The site on this DUF2161 domain-containing phosphodiesterase posed a problem of mixed chemistry. Its helices displayed leucine, valine and methionine side chains, bordered by lysine, arginine and glutamate. A binder has to shield such greasy surface from water while leaving the nearby charges either solvated or paired.

Target sequence: MKESDLYLPLKGFLENEGYRVKGEVQKCDVVAVRAPETPLVVELKLTLNLDVLLQAVERLAVADRVYIGVPKSYKALSKKRKRVVKLLRMLGLGLLVIDPAPPGRVEVLLDPGPYQPRPSKRKRQRLLNEFERREGDPNLGGTATRKGIMTSYRQRALAIARFLEASGPTRAALVAKQLQDPKVRDIMYRNVYGWFERRGKGVYGLSPRGKAELPAWQKPENRHDET

The starting design was an 86-residue minibinder with three helices: SSQEEKRRLFRKLKRFLKSVFRWIGLIDDDDYNDFFGSSSFNDDNGEISERQLNAMEEVAERLYNRLRRYIEGYDRFRRLFSDIYS

A model of the two together, with the target as the first chain:
Amino acid sequence: MKESDLYLPLKGFLENEGYRVKGEVQKCDVVAVRAPETPLVVELKLTLNLDVLLQAVERLAVADRVYIGVPKSYKALSKKRKRVVKLLRMLGLGLLVIDPAPPGRVEVLLDPGPYQPRPSKRKRQRLLNEFERREGDPNLGGTATRKGIMTSYRQRALAIARFLEASGPTRAALVAKQLQDPKVRDIMYRNVYGWFERRGKGVYGLSPRGKAELPAWQKPENRHDET
Amino acid sequence: SSQEEKRRLFRKLKRFLKSVFRWIGLIDDDDYNDFFGSSSFNDDNGEISERQLNAMEEVAERLYNRLRRYIEGYDRFRRLFSDIYS
């Protein structure tokens, strides 16, 4: 069985639902359009692995509804259906099971969650913000790295910097209490990004570098994650 | 960034993703290599691409954001996720 054996059954199913369907559009296996809705994308794969998950999540940058389509003969799915569905739900992906045997049947095991305009717009805005920051800092030395995706460590460092911007120099213990984060002292002491400055015993403030760099992270859309 | 930094980030991301997939019961020791096998994302003699890292970071971020709503999952994975960039 080839991945291409899944296309025509899926196309027929989607056309019966009112979609116009094309294959292999801008590296997407299947693109389906039904105005006024945003495009629907399906990635056709014979099996699930990390590579499939990565490709599907990349499609979320251009489509709000992304499905993975696998054949009915994919045995691992029948053994681990609940676990696969749980994973895909957490990723915001849908799942289709396609039986290419005549008459060609498609079962929808999971629809993506409701469109979350802020998450999609937030991801695009976050990418653009990192792009803009990279342009403003491309020549400041080879060691300055701007990673576009916020991490837990960087998010915690930013929360500390914002607190110090608003409150002025503050004892690390108080900052840790207010942010409910026991790692605050370690983050400020290590000072990985150069944002902090010691002002006395256990007292930290925002450094000149922190003041200069913090506005690039203050955009409202970029600040808020889903609950 | 240097290829060494990319490899270190890749290993930390893979460690986090593996831990999540094992926690859900999606993979075990028998199918580990098949699930995490290299793919079309690698460039230049199997070197780790920024495209692959960005996709892995997006997957990790989505999983972490969902897991932080579970007390047990949040505590377990908070430490692993924070370690990716520390």

Its first two helices and the long loop between them faced the target. All structures and binding outcomes here were predicted by computer, and none was measured. Each variant was built from, and compared with, the best design so far, called the reference.

The swaps F21Y and E57G were predicted to weaken binding greatly. Binder F21 had nestled among target L50, L53 and L87, whereas the tyrosine kept only L87 in a shifted pose. Binder position 57 had no steady contact either way. A hydroxyl among leucines could be costly, but so could a flexible glycine within the second helix.

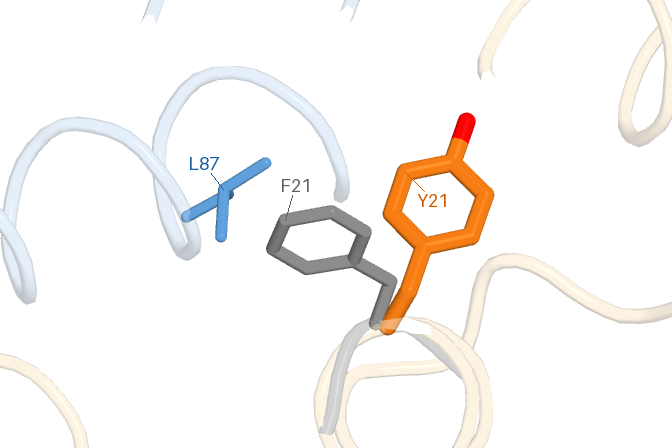
F21Y near target L87, with the old side chain gray, the new one orange and target residues blue. Each close-up shows one of several predicted models, with close polar atoms joined by dashes; the text goes by what most predictions agree on, which may be fewer bonds.

D31N with S39E left predicted binding essentially unchanged. The binder lost D31's salt bridge to target K80 and S39's hydrogen bond to target D51. As the pose moved, binder D28 paired with K80 instead, which may have compensated. Neither swap was kept.

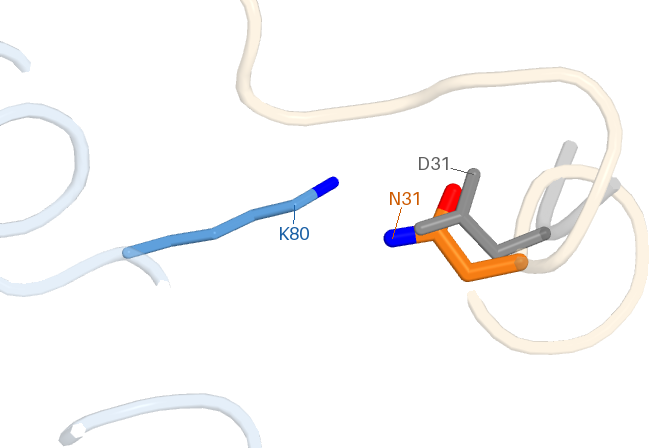
D31N beside target K80.

A variant carrying F35W, F36I, E57I and Y85S was expected to be a weaker binder. The tryptophan preserved a backbone hydrogen bond to target L50 but lost the packing against it, and the isoleucine at 36 only grazed that leucine. The other swaps had no steady contacts, so poorer coverage of L50 was a plausible cause.

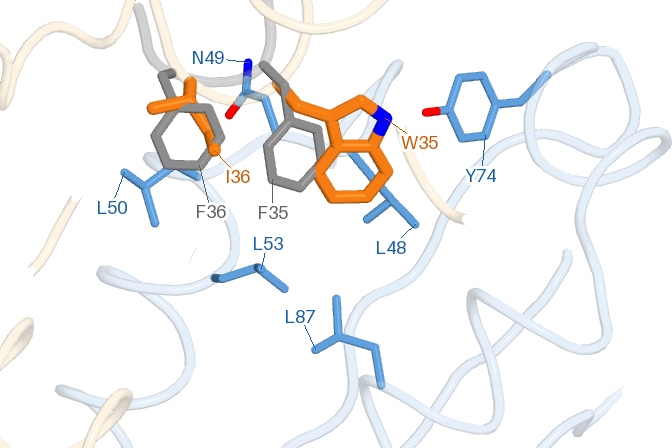
F35W and F36I among target L48, N49, L50 and L53.

Together, I24Q and F41Y were computed to be unfavorable. Binder I24 had rested against target K86 and L87, while glutamine offered just a hydrogen bond to K86. The tyrosine at 41 retained target D51 and L54 but lost Q55 and E58. The new polar bond apparently did not repay the lost packing.

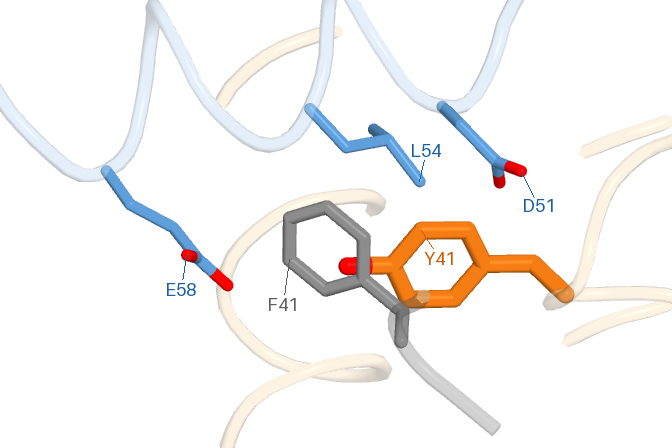
F41Y with target D51, L54 and E58.

The pair N54D and I71Q was predicted to improve binding. Neither position touched the target steadily before or after, so direct contacts did not explain the result. The pose did shift: binder L26 moved from target V84 to R83 and L87, and the backbone of binder G25 switched its hydrogen bond from target R83 to K80. Both swaps were carried into the new reference.

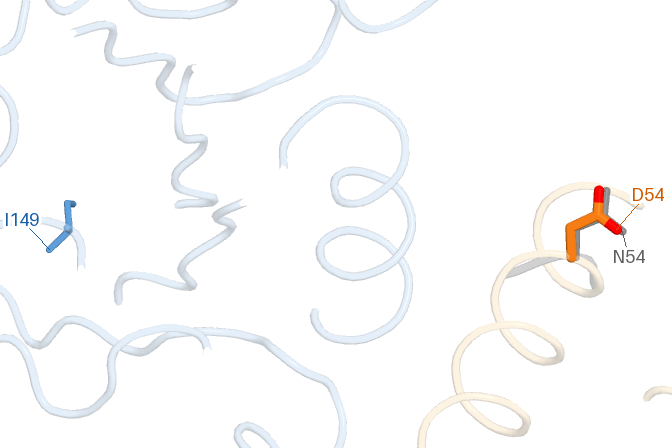
N54D with target I149.

S1M and S82D were computed to be about neutral. Both lay near the binder's ends, without lasting target contacts. Elsewhere, binder D31 gained a salt bridge to target K80 and binder L26 exchanged target L87 for V84, in what seemed an even trade. The reference stayed as it was.

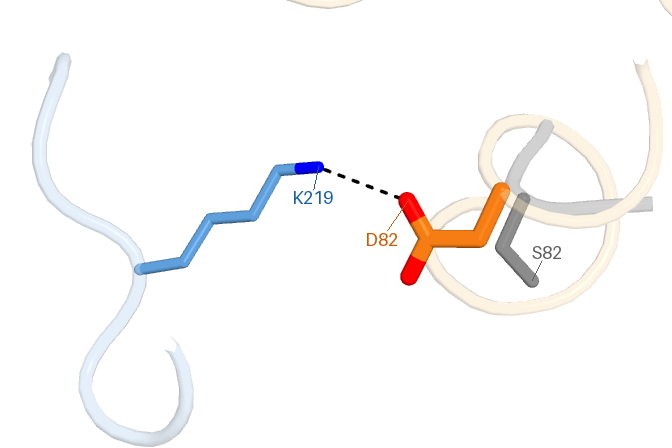
S82D with target K219.

Combining F21M, L26N, A55E and L63F was predicted to impair binding severely. In the reference, binder F21, L26 and L63 all met target L87, and binder A55 lay against target L54 and E58. The variant could not be placed reliably, leaving its contacts unknown. Reshaping the cluster around L87 and bringing a glutamate toward target E58 were both possible liabilities.

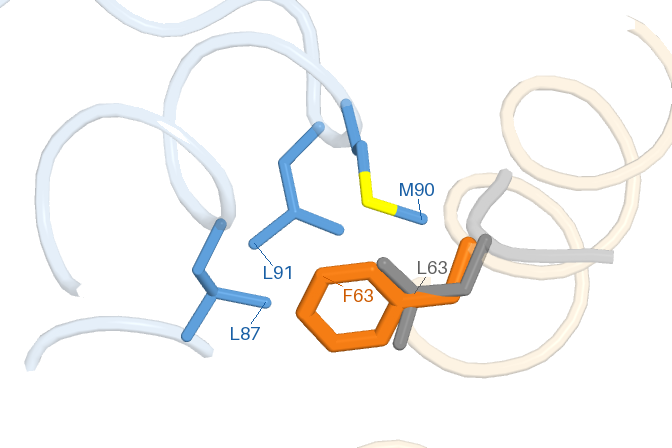
L63F overlaid on the reference pose, with target L87, M90 and L91.

With F21K, S40M, R51Y and M56L, the design was expected to be a much weaker binder. No dependable arrangement of the complex emerged. Lysine put a charge where binder F21 had met target L87, and tyrosine could not reproduce binder R51's salt bridge to target E58. Changes at binder M56, against target L54, and the peripheral S40 might also have mattered.

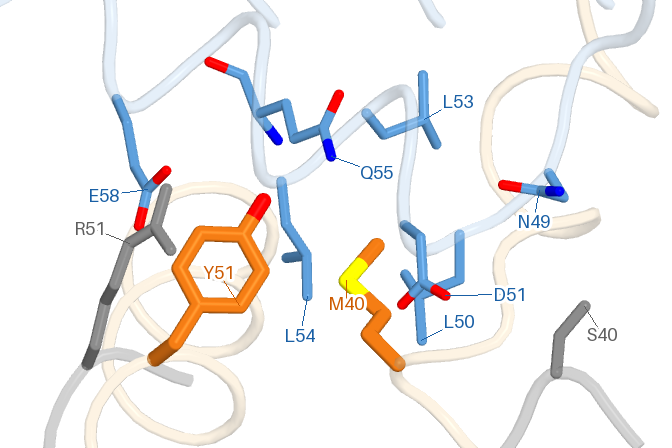
R51Y and S40M on the reference pose, near target N49, L50, L54 and E58.

E5K plus F81L was computed to be strongly unfavorable. Neither original residue had a steady target contact, and the variant's placement was uncertain, so the interface offered no explanation. An effect on the binder's own fold was conceivable.

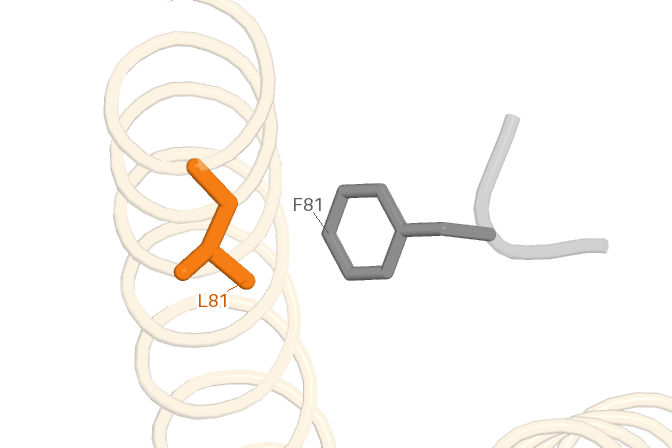
F81L on the reference pose, with no target residue close enough to draw.

The set S1M, E5K, R66H and Y74R was predicted to strengthen binding. Histidine at 66 lay against target M90, as arginine had, and binder R62 gained packing with target L91. The other swapped positions made no steady contact, and no single swap could be credited. All four entered the reference. Since E5K was accommodated here, the preceding loss probably reflected F81L or that particular combination.

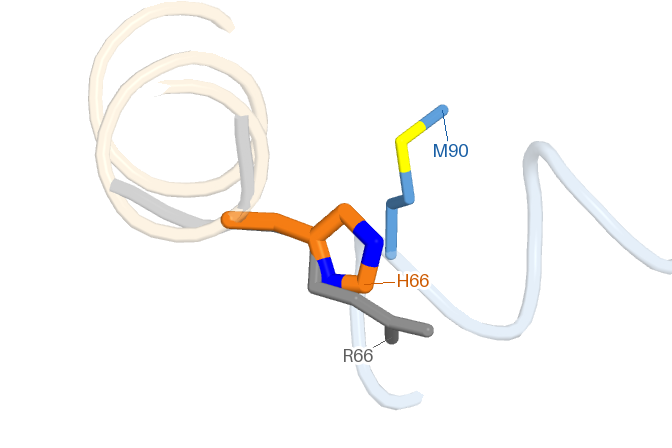
R66H beside target M90.

F21Y, W23Q, L26Y and F35E were together predicted to weaken binding sharply. In the reference, binder F35 now sat among target L48, Y74, A76, K80 and V84, a largely nonpolar setting likely to suit glutamate poorly despite the lysine. Binder F21 and L26 had both covered target L87, while W23 only brushed target K86. The variant found no convincing pose in which to assess the replacements.

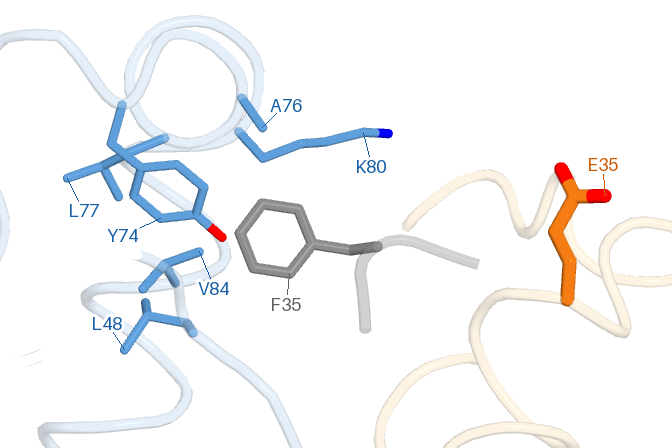
F35E on the reference pose, among target L48, Y74, A76, K80 and V84.

Introducing L63M and H66M was computed to be highly unfavorable. Binder L63 had spanned target L87, M90 and L91, but methionine reached only L91. Position 66 kept its contact with target M90, while binder I24 lost target R83 and M90. Hydrophobicity alone seemed insufficient here: branched leucine may have filled the space better than flexible methionine, although that swap was not isolated.

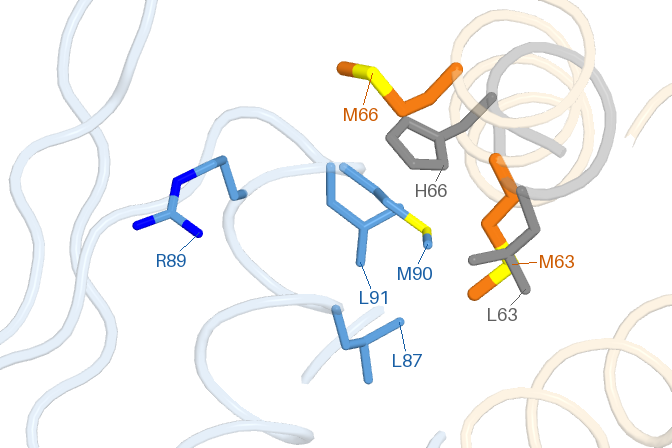
L63M and H66M facing target L87, M90 and L91.

A55K, V59F, R62Y and Y85E gave what was expected to be a far weaker binder. The compact binder residues A55 and V59 had fitted against target L54 and E58, and V57 and L91, respectively, while binder R62 hydrogen-bonded to the backbone of target L91. With no trustworthy pose for the variant, crowding by the larger side chains was only a reasonable guess.

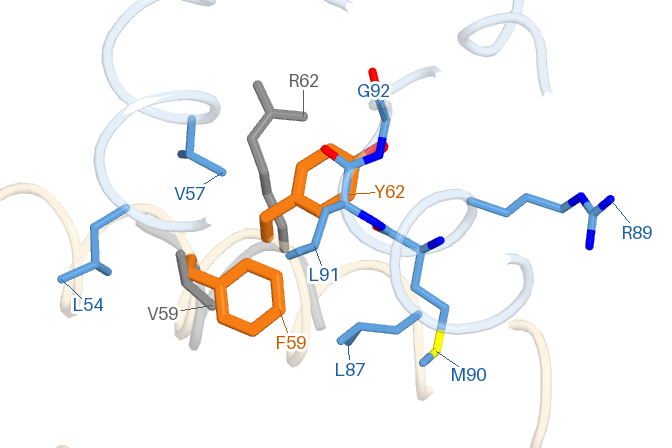
R62Y and V59F on the reference pose, near target V57, M90 and L91.

The swaps F36H, R51Y, E58S and R62V were predicted to impair binding greatly. Binder F36 had contacted target N49, L53 and L87, and the binder's own E58 had leaned on target V57. The new complex was too uncertain to read, but tyrosine lacked the charge to pair with target E58, and a valine side chain could not hydrogen-bond to target L91. Several small anchors may have gone at once.

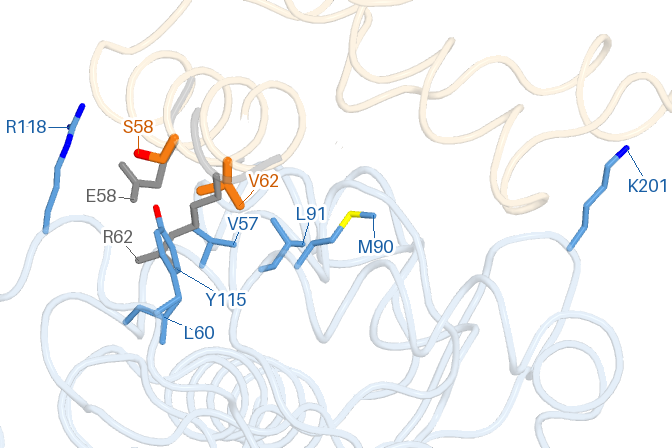
R62V and E58S with target V57, L60, L91 and R118.

G25E, L26M, R51F and E58D were computed to be very unfavorable as a group. The new glutamate formed a salt bridge with target R83, the methionine met target V84 and L87, and the aspartate retained target V57. However, phenylalanine at 51 lost the salt bridge to target E58, and binder F35 slid from target A76, K80 and V84 toward N49 and L50. Those losses may have outweighed the added ion pair.

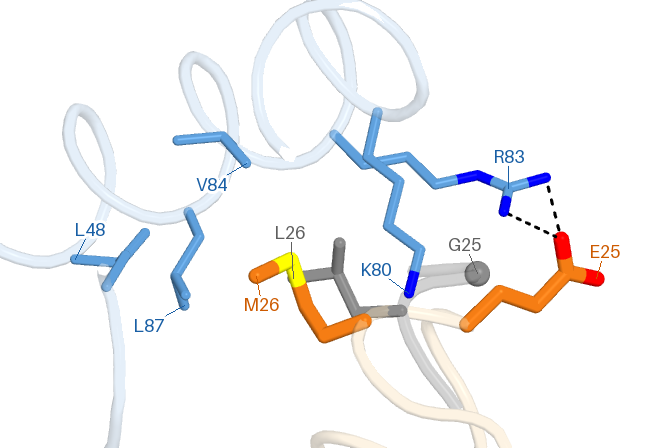
L26M and G25E near target K80, R83, V84 and L87.

For L26V, A55Y, V59F and R62F, binding was predicted to weaken drastically. Valine shortened a binder side chain that had reached target R83 and L87, and three aromatic rings landed on the helix face that had met target L54, V57 and L91. No reliable pose resulted, again consistent with limited room along the binder's second helix.

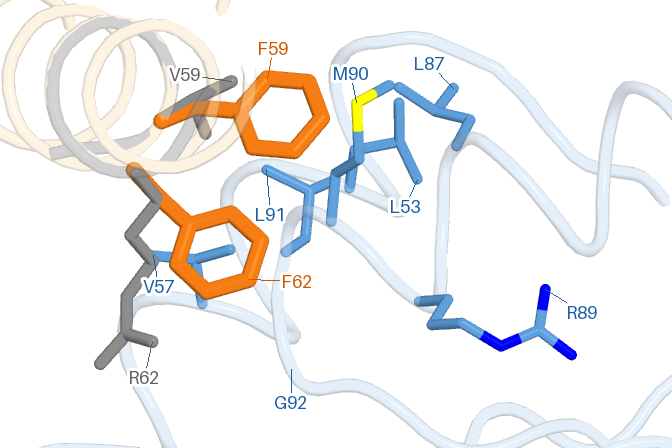
R62F and V59F on the reference pose, with target L53, V57, M90 and L91.

The variant with I24L, R51L, E58D and R62M was expected to be a weaker binder. Binder I24 had engaged target R83, L87 and M90, whereas leucine met only K86. Replacing the arginines removed the salt bridge to target E58 and the hydrogen bond to target L91, though methionine still touched L91. The aspartate left target V57 for R118 and a salt bridge with K123, apparently too little compensation.

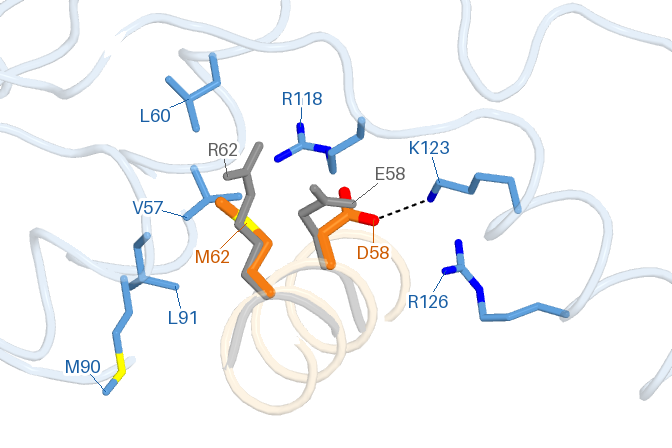
R62M and E58D with target V57, L91, R118 and K123.

Pairing F41L with A55Q was predicted to impair binding. Leucine lost the contact that binder F41 had made with target L50. Glutamine kept target L54 and E58 and added a hydrogen bond to the latter, so position 55 could hold something larger than alanine. The cost may instead have come from lost nonpolar contact, as binder I24 also left target M90 and binder L26 left target L87.

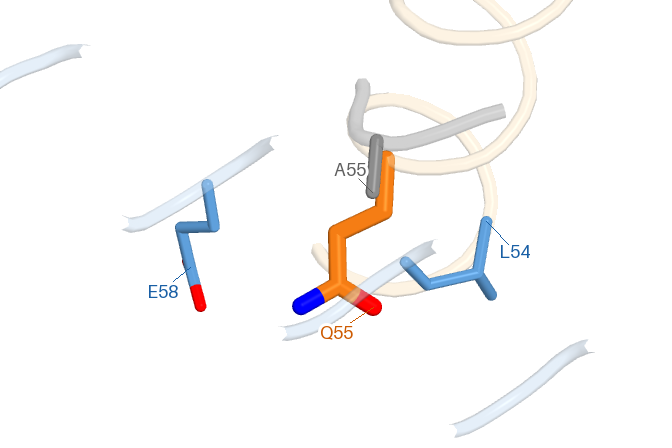
A55Q against target L54 and E58.

The best design overall carried S1M, E5K, N54D, R66H, I71Q and Y74R. It had a confidently modelled interface and was expected to be a much stronger binder than the starting design.

Final sequence: MSQEKKRRLFRKLKRFLKSVFRWIGLIDDDDYNDFFGSSSFNDDNGEISERQLDAMEEVAERLYNHLRRYQEGRDRFRRLFSDIYS

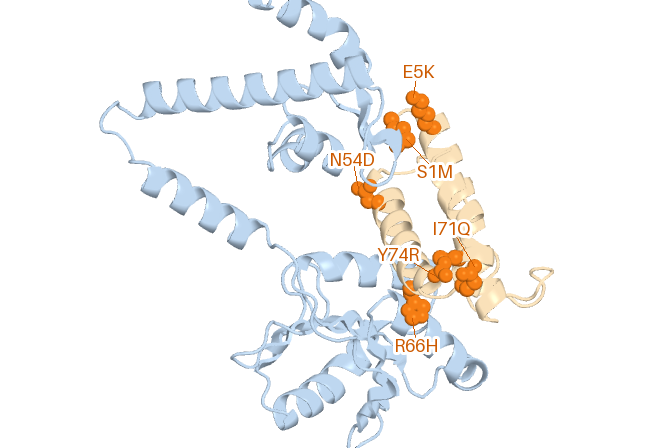
The final complex, with the target pale blue, the binder pale orange and side chains that differ from the start as orange spheres.

For this target, the predictions favored closely fitted nonpolar side chains. Binder F21, I24, L26, F36 and L63 converged on target L87, binder F35 filled the patch around target L48, Y74 and V84, and binder F41 covered target L50. On the second helix, compact A55 and V59 joined M56 along target L54, V57 and L91, with binder H66 and L67 beside target M90. At the edges, they favored arginine at binder 51 to pair with target E58, and at binder 62 to reach the backbone of target L91.

The predictions disfavored variants that put polar groups in the hydrophobic core, placed aromatic rings at binder 55, 59 or 62, or gave up either arginine, although these swaps always came with others. Even conservative exchanges accompanied lost packing, and an extra hydrogen bond or salt bridge was no guarantee of improvement. The computed gains came with the core residues preserved and the swaps mostly outside the interface.